The site to be covered on this nucleotidyltransferase from Bifidobacterium oedipodis is chemically mixed. Exposed leucines and aromatic rings are interspersed with polar amides, and a cluster of aspartates lies to one side, so a binder has to bury greasy surface while accommodating polar and charged groups. All structures and effects here are computed, not measured, with each effect coming from a comparison of predicted interfaces.

Target sequence: METQEDQRVDDGMTLTPAPIAQIARPIARANGICQLYLFGSRANGNANPDSDVDFLYSVDQNTNRVTSVREFRQALRDALGTDVDLVRKDYLTEPIENPLAALQRDLFVSNIMSHKVYRILPQEGADNE

The starting design is a 63-residue helical minibinder: MPKYSDEELRLLRVADEQEKDLEENGNEDYKIEREQIKFVRERIPTLSVPELLKEFHRKFRGQ

Computed backbone of the complex, before any changes:
Amino acid sequence: METQEDQRVDDGMTLTPAPIAQIARPIARANGICQLYLFGSRANGNANPDSDVDFLYSVDQNTNRVTSVREFRQALRDALGTDVDLVRKDYLTEPIENPLAALQRDLFVSNIMSHKVYRILPQEGADNE
Amino acid sequence: MPKYSDEELRLLRVADEQEKDLEENGNEDYKIEREQIKFVRERIPTLSVPELLKEFHRKFRGQ
């Protein structure tokens, strides 16, 4: 059920985590996403209007749904009105043999985990008032 | 003294070591690895490490 003003956060203002979560959650569910987290400048309060919205995600492997990451990203971009970066949660732990890429990933994970990460899916207790 | 942080110096050192290993193998099939080395070298002077790490992921894993 859509509300009249908040269906799309399209005022061009800085999005905070709660509106982002409200918009992204149904889109993620429609695309077979079972875990979704906001990280980066939008999660940390350091964003400006040009900042990307950064998400970690997992696809539900026990469903027959096939997720197009491109379509998921585009749906998020359309709904949020800004660019979106998606990171697979598996990337954070998968083996990497290339030494430079392995170091980059290790530092990337360390940076994410040293700052706020905002959980969107699964929802805790169905409310967060 | 260079203005690079310890993380930046580590990234550059690993890039140099990897490039040396690629040259020793004499294989032209390592195009992606060479692009990654070039990317790190070009972006370290102008990006913070968090920004570089995000852009690296977006370019090489987010495609």

Its first two helices gather around the target's Leu100, with the first also covering Leu103 and Leu107. Its third helix runs from the target's Gln104 past Tyr91 and presents basic side chains to the aspartates. Every substitution is made in the binder, and each candidate is compared with the reference, the best design up to that point.

Glu33→Asn, in the second helix, gives a far poorer predicted binder. The glutamate only grazes the target's Asn98, yet with the shorter, neutral asparagine the complex cannot be modelled with confidence. So light a contact does not explain so large a loss.

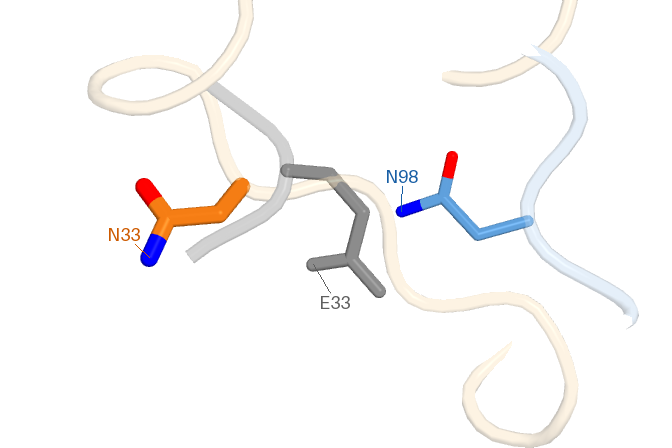
Glu33→Asn overlaid on the earlier design's pose near the target's Asn98, with the old side chain gray, the new one orange and target residues blue. Throughout, dashed lines are the polar contacts of just the one model drawn; the text follows the consensus of the predictions, so the two can differ.

With Arg61→Tyr, in the third helix, the design is predicted to bind better. Arginine rests against the target's Tyr91 alone, whereas tyrosine also reaches Ile96 and Ala101, and the binder's Gln63 gains a contact with the target's Val69. A flat ring probably fills this largely nonpolar patch better than a flexible, charged chain. This candidate becomes the reference.

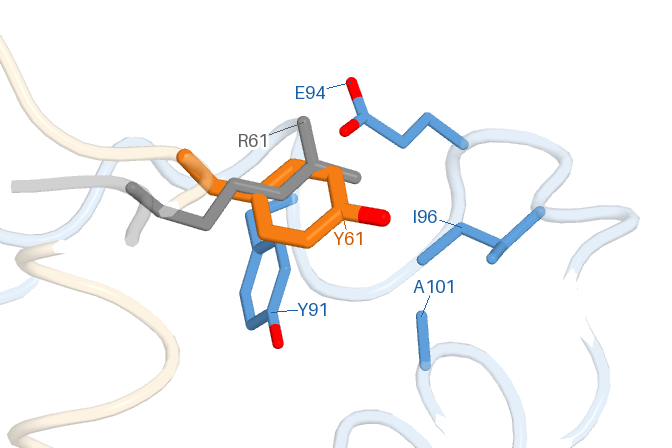
Arg61→Tyr with the target's Tyr91, Glu94, Ile96 and Ala101.

The Leu53→Thr candidate is predicted to bind far worse. Leucine, on the third helix, lies against the target's Gln104, Leu107 and Phe108, and with threonine no reliable binding mode emerges. A short, partly polar side chain is likely unable to span that surface.

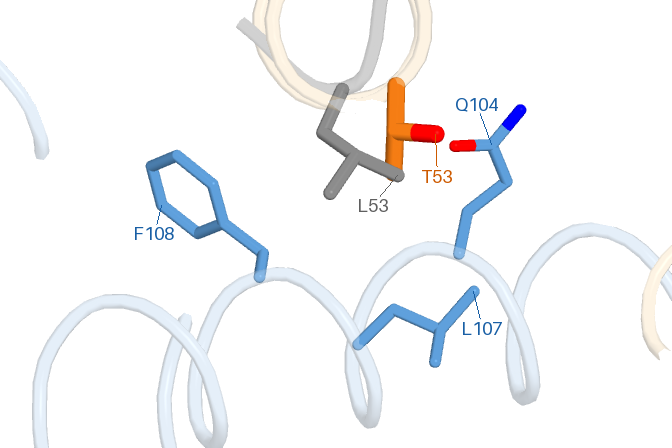
Leu53→Thr overlaid on the earlier pose, with the target's Gln104, Leu107 and Phe108.

Tyr61→Glu makes a much poorer predicted binder. The ring's packing against the target's Tyr91, Ile96 and Ala101 disappears, and glutamate finds no lasting partner. The binder shifts, and its Gln63 leaves the target's Val69. A carboxylate seems ill suited to a patch that offers mostly carbon.

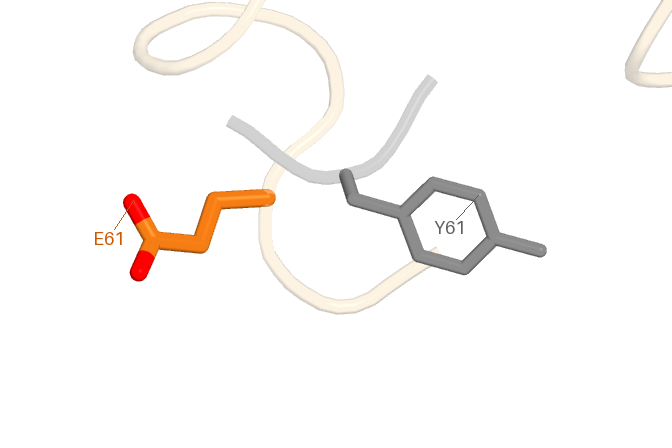
Tyr61→Glu with the old binder overlaid on the new pose, where no target residue is close enough to draw.

Leu11→Tyr, in the first helix, leaves predicted binding about the same. Tyrosine keeps the leucine's contacts with the target's Leu103 and Leu107, and also packs against and hydrogen-bonds to Gln104. Meanwhile the binder's Leu53 trades the target's Gln104 for Asn111, so gains and losses may cancel. The reference keeps leucine.

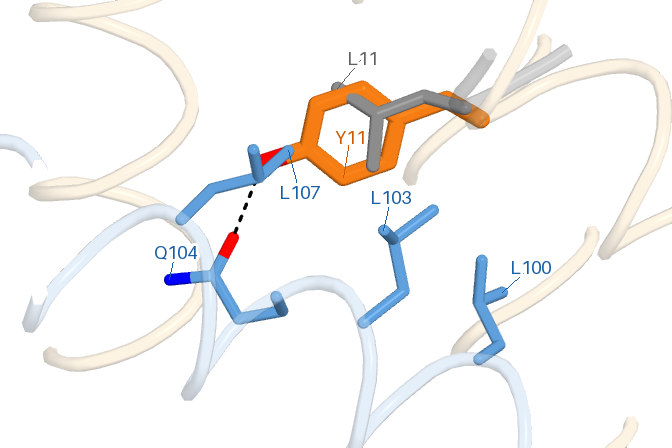
Leu11→Tyr with the target's Leu100, Leu103, Gln104 and Leu107.

After His57→Arg, the design is predicted to bind much worse. Histidine sits on the third helix against the target's Val87 and Tyr91, while arginine holds no consistent contact. The binder moves and loses its Gln63 contact with the target's Val69. The spot may suit a compact ring better than a long cation.

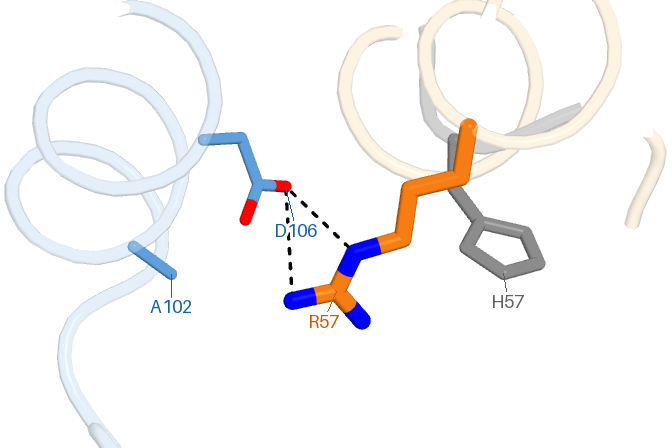
His57→Arg with the old binder overlaid on the new pose, beside the target's Ala102 and Asp106.

Val40→Thr, in the second helix, yields a better predicted binder. Threonine has nearly the shape of valine and still packs against the target's Leu100, but its hydroxyl adds a hydrogen bond to Gln104. The gain plausibly comes from pairing that amide without sacrificing the packing. The reference now carries Thr40 and Tyr61.

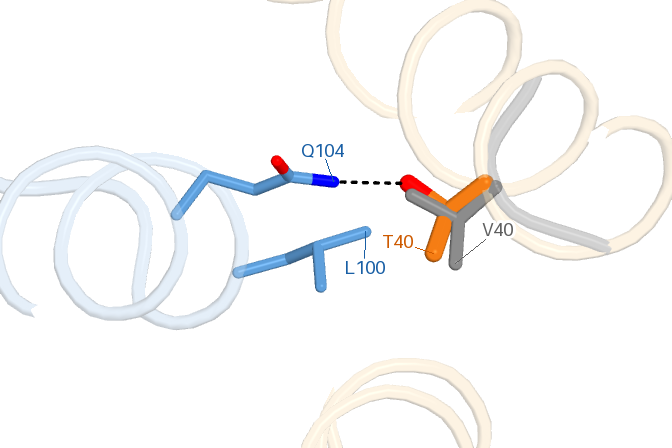
Val40→Thr with the target's Leu100 and Gln104.

Glu33→Asn, made on this new reference, is predicted to bind far worse. Here the glutamate packs against the target's Asn98, and asparagine again leaves the binder's placement uncertain. Glutamate's reach or its stronger preference for helices may matter, though the contacts cannot settle which.

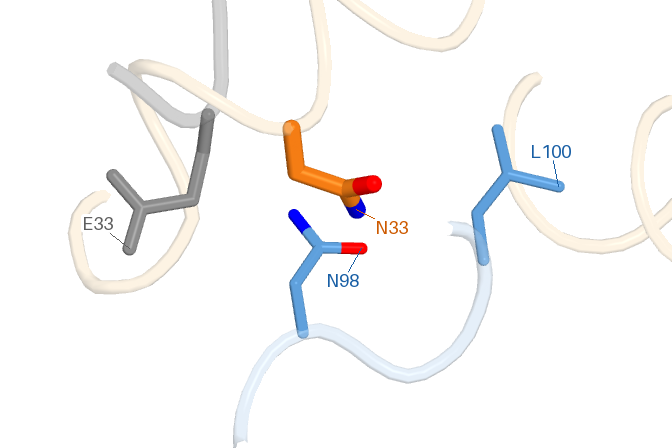
Glu33→Asn with the target's Asn98 and Leu100.

Predicted binding hardly changes with Val14→Ile. Both side chains extend from the first helix to the target's Pro99, Leu100 and Leu103. The extra carbon is accommodated but finds no new partner, and valine stays.

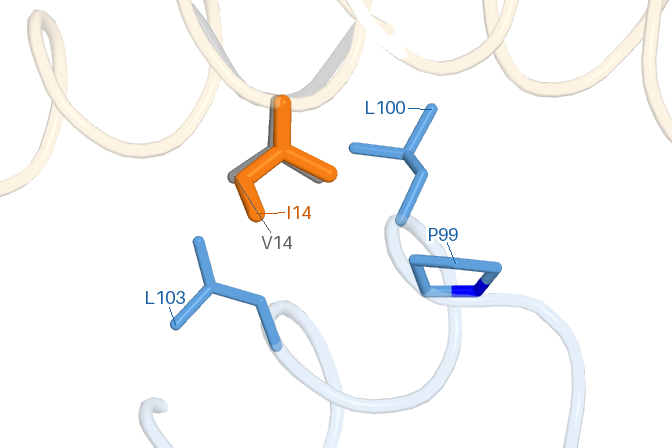
Val14→Ile with the target's Pro99, Leu100 and Leu103.

The candidate with Phe56→Arg is a far poorer predicted binder. Phenylalanine, on the third helix, covers the target's Ala101 and Gln104. Arginine keeps Gln104 and hydrogen-bonds to it, but gives up Ala101. As the binder shifts, its Thr40 comes off the target's Leu100, and its Tyr61 comes off Ile96 and Ala101. The new hydrogen bond appears to be poor compensation for the lost packing.

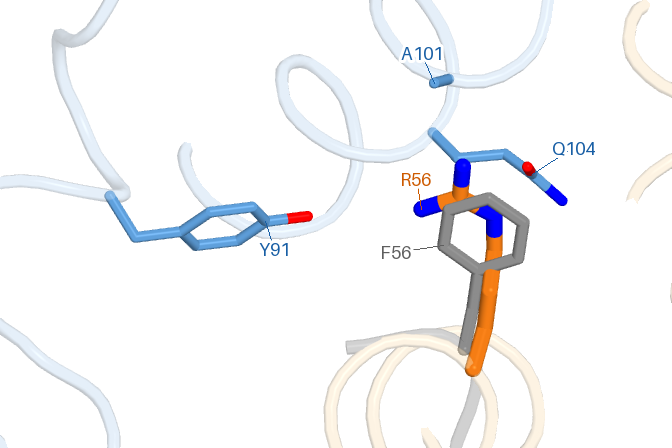
Phe56→Arg with the target's Tyr91, Ala101 and Gln104.

Phe56→Ile is predicted to bind worse. Isoleucine touches the target's Gln104 but not Ala101, and the binder's Thr40 again loses the target's Leu100. A new hydrogen bond from the binder's Gln36 to the target's Gln104 and a salt bridge from its Lys54 to the target's Asp85 do not make up the difference. Being nonpolar is apparently not enough here, and the ring's breadth probably counts too.

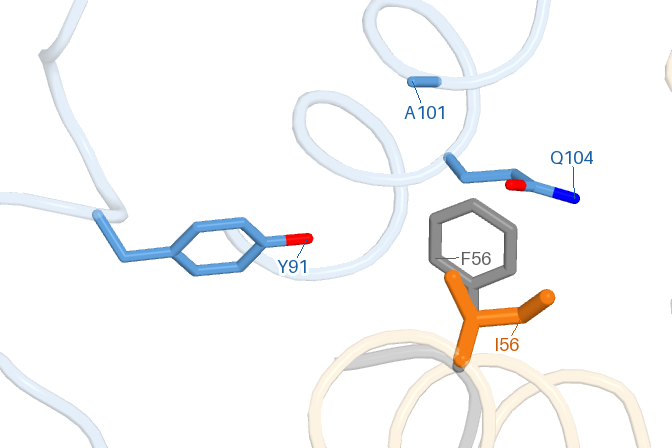
Phe56→Ile with the target's Tyr91, Ala101 and Gln104.

With Ile37→Val, in the second helix, predicted binding is essentially level. The smaller side chain still reaches the target's Leu100, which suggests that the missing carbon contributes little. Isoleucine is retained.

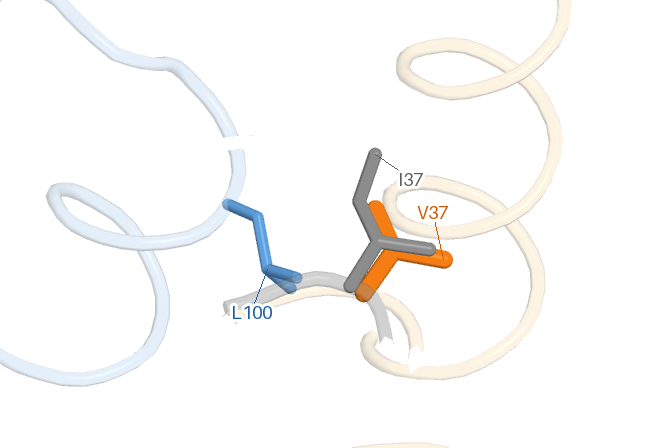
Ile37→Val with the target's Leu100.

Tyr61→Pro produces a much poorer predicted binder. The ring that covered the target's Tyr91, Ile96 and Ala101 is gone, and no dependable pose is found. Proline also lacks a backbone NH and may distort the end of the third helix.

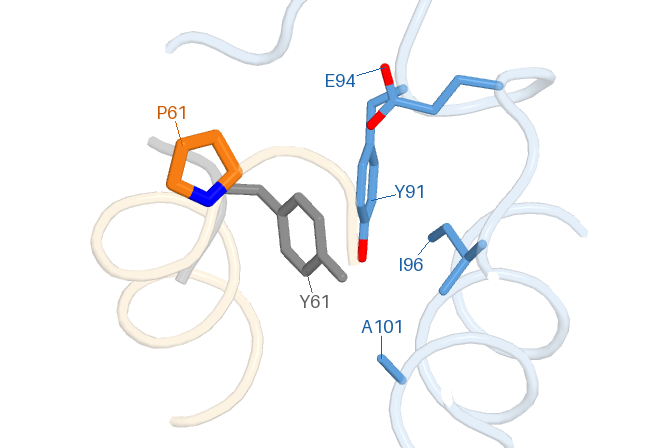
Tyr61→Pro overlaid on the earlier pose, with the target's Tyr91, Glu94, Ile96 and Ala101.

Leu52→Val is predicted to bind about as well as the reference. Either residue at this third-helix position only brushes the target's Gln104, so there seems to be little at stake. The substitution is not adopted.

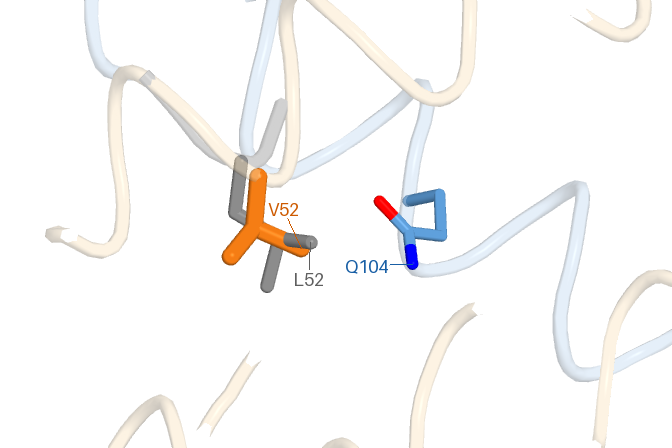
Leu52→Val with the target's Gln104.

For Leu11→Gln, the prediction is far worse binding. Leucine in this reference lies across the target's Leu103, Gln104 and Leu107, and glutamine leaves the complex without a trustworthy arrangement. Since tyrosine was tolerated, the position probably needs a substantial nonpolar surface more than one exact shape.

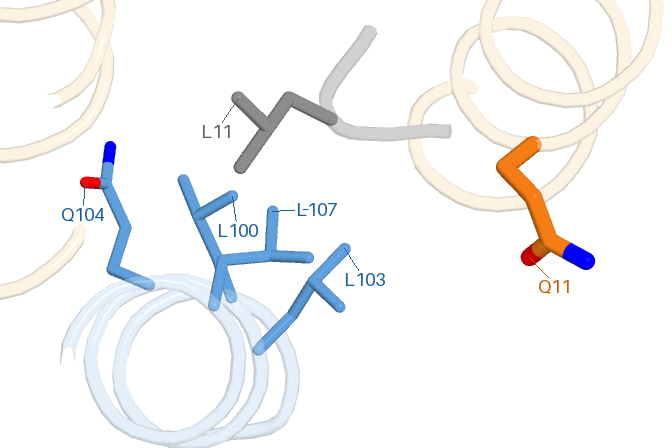
Leu11→Gln overlaid on the earlier pose, with the target's Leu100, Leu103, Gln104 and Leu107.

Leu53→Phe gives a far poorer predicted binder. The ring keeps the target's Gln104 and Phe108 and picks up Tyr91 and Arg105, but loses Leu107, while the binder's Lys54 stops packing against the target's Asp85. Touching more residues need not mean fitting better. Together with the threonine result, this suggests a space matched to leucine's size and shape.

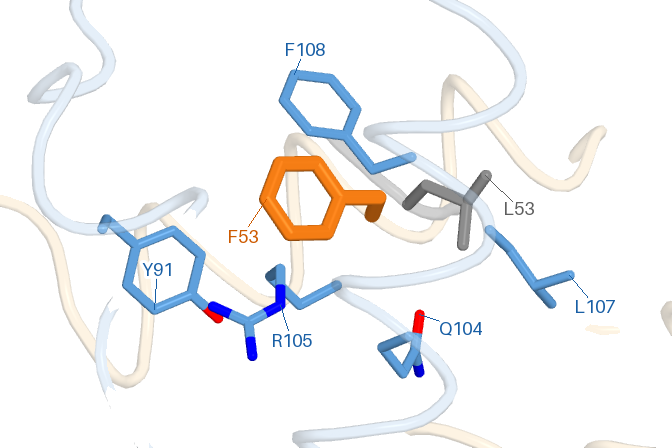
Leu53→Phe with the target's Tyr91, Gln104, Arg105, Leu107 and Phe108.

Ala15→Leu, in the first helix, makes no appreciable difference to predicted binding. Leucine contacts the target's Leu100 as alanine does, but the binder's Ile37 loses its contact with that same residue. The larger side chain may simply take over surface that was already covered, and alanine stays.

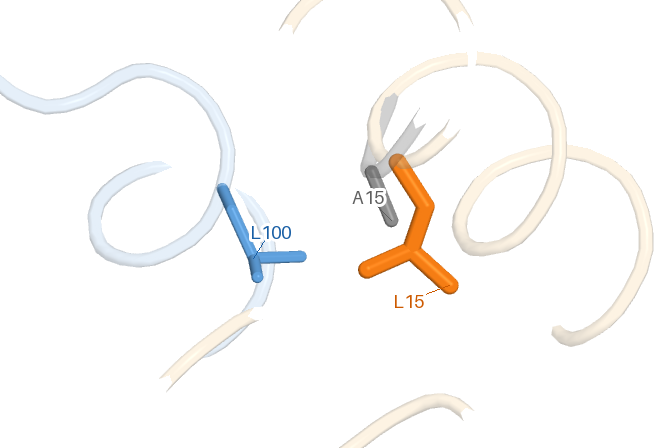
Ala15→Leu with the target's Leu100.

The best design overall carries Val40→Thr/Arg61→Tyr. It is a far better predicted binder than the starting design, and its interface is modelled with confidence.

Final sequence: MPKYSDEELRLLRVADEQEKDLEENGNEDYKIEREQIKFTRERIPTLSVPELLKEFHRKFYGQ

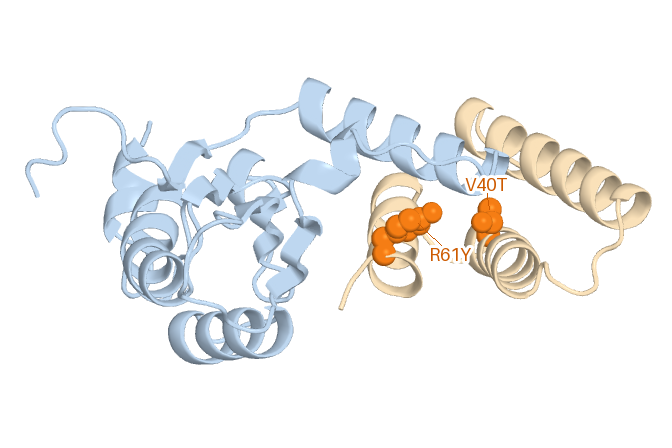
The whole final complex, with the target pale blue, the binder pale orange and the side chains that differ from the start as orange spheres.

The predictions favor a binder that packs closely along the target's surface from Tyr91 to Phe108. The third helix carries much of this, with leucine at 53 against the target's Leu107 and Phe108, phenylalanine at 56 over Ala101 and Gln104, histidine at 57 against Val87 and Tyr91, and tyrosine at 61 across Tyr91, Ile96 and Ala101. On the other helices, position 11 needs a large hydrophobic side chain for the target's Leu103 and Leu107, threonine at 40 serves both Leu100 and Gln104, and glutamate is preferred to asparagine at 33. The binder's Lys54 and Arg58 form salt bridges with the target's aspartates, although no substitution tests their contribution.

Binder positions 14, 15, 37 and 52 accept the nonpolar alternatives tried, without predicted gain. The changes to avoid are threonine or phenylalanine at 53, arginine or isoleucine at 56, arginine at 57, glutamate or proline at 61, and glutamine at 11. In these models, a new polar group is best placed where it meets a partner and leaves the surrounding packing intact.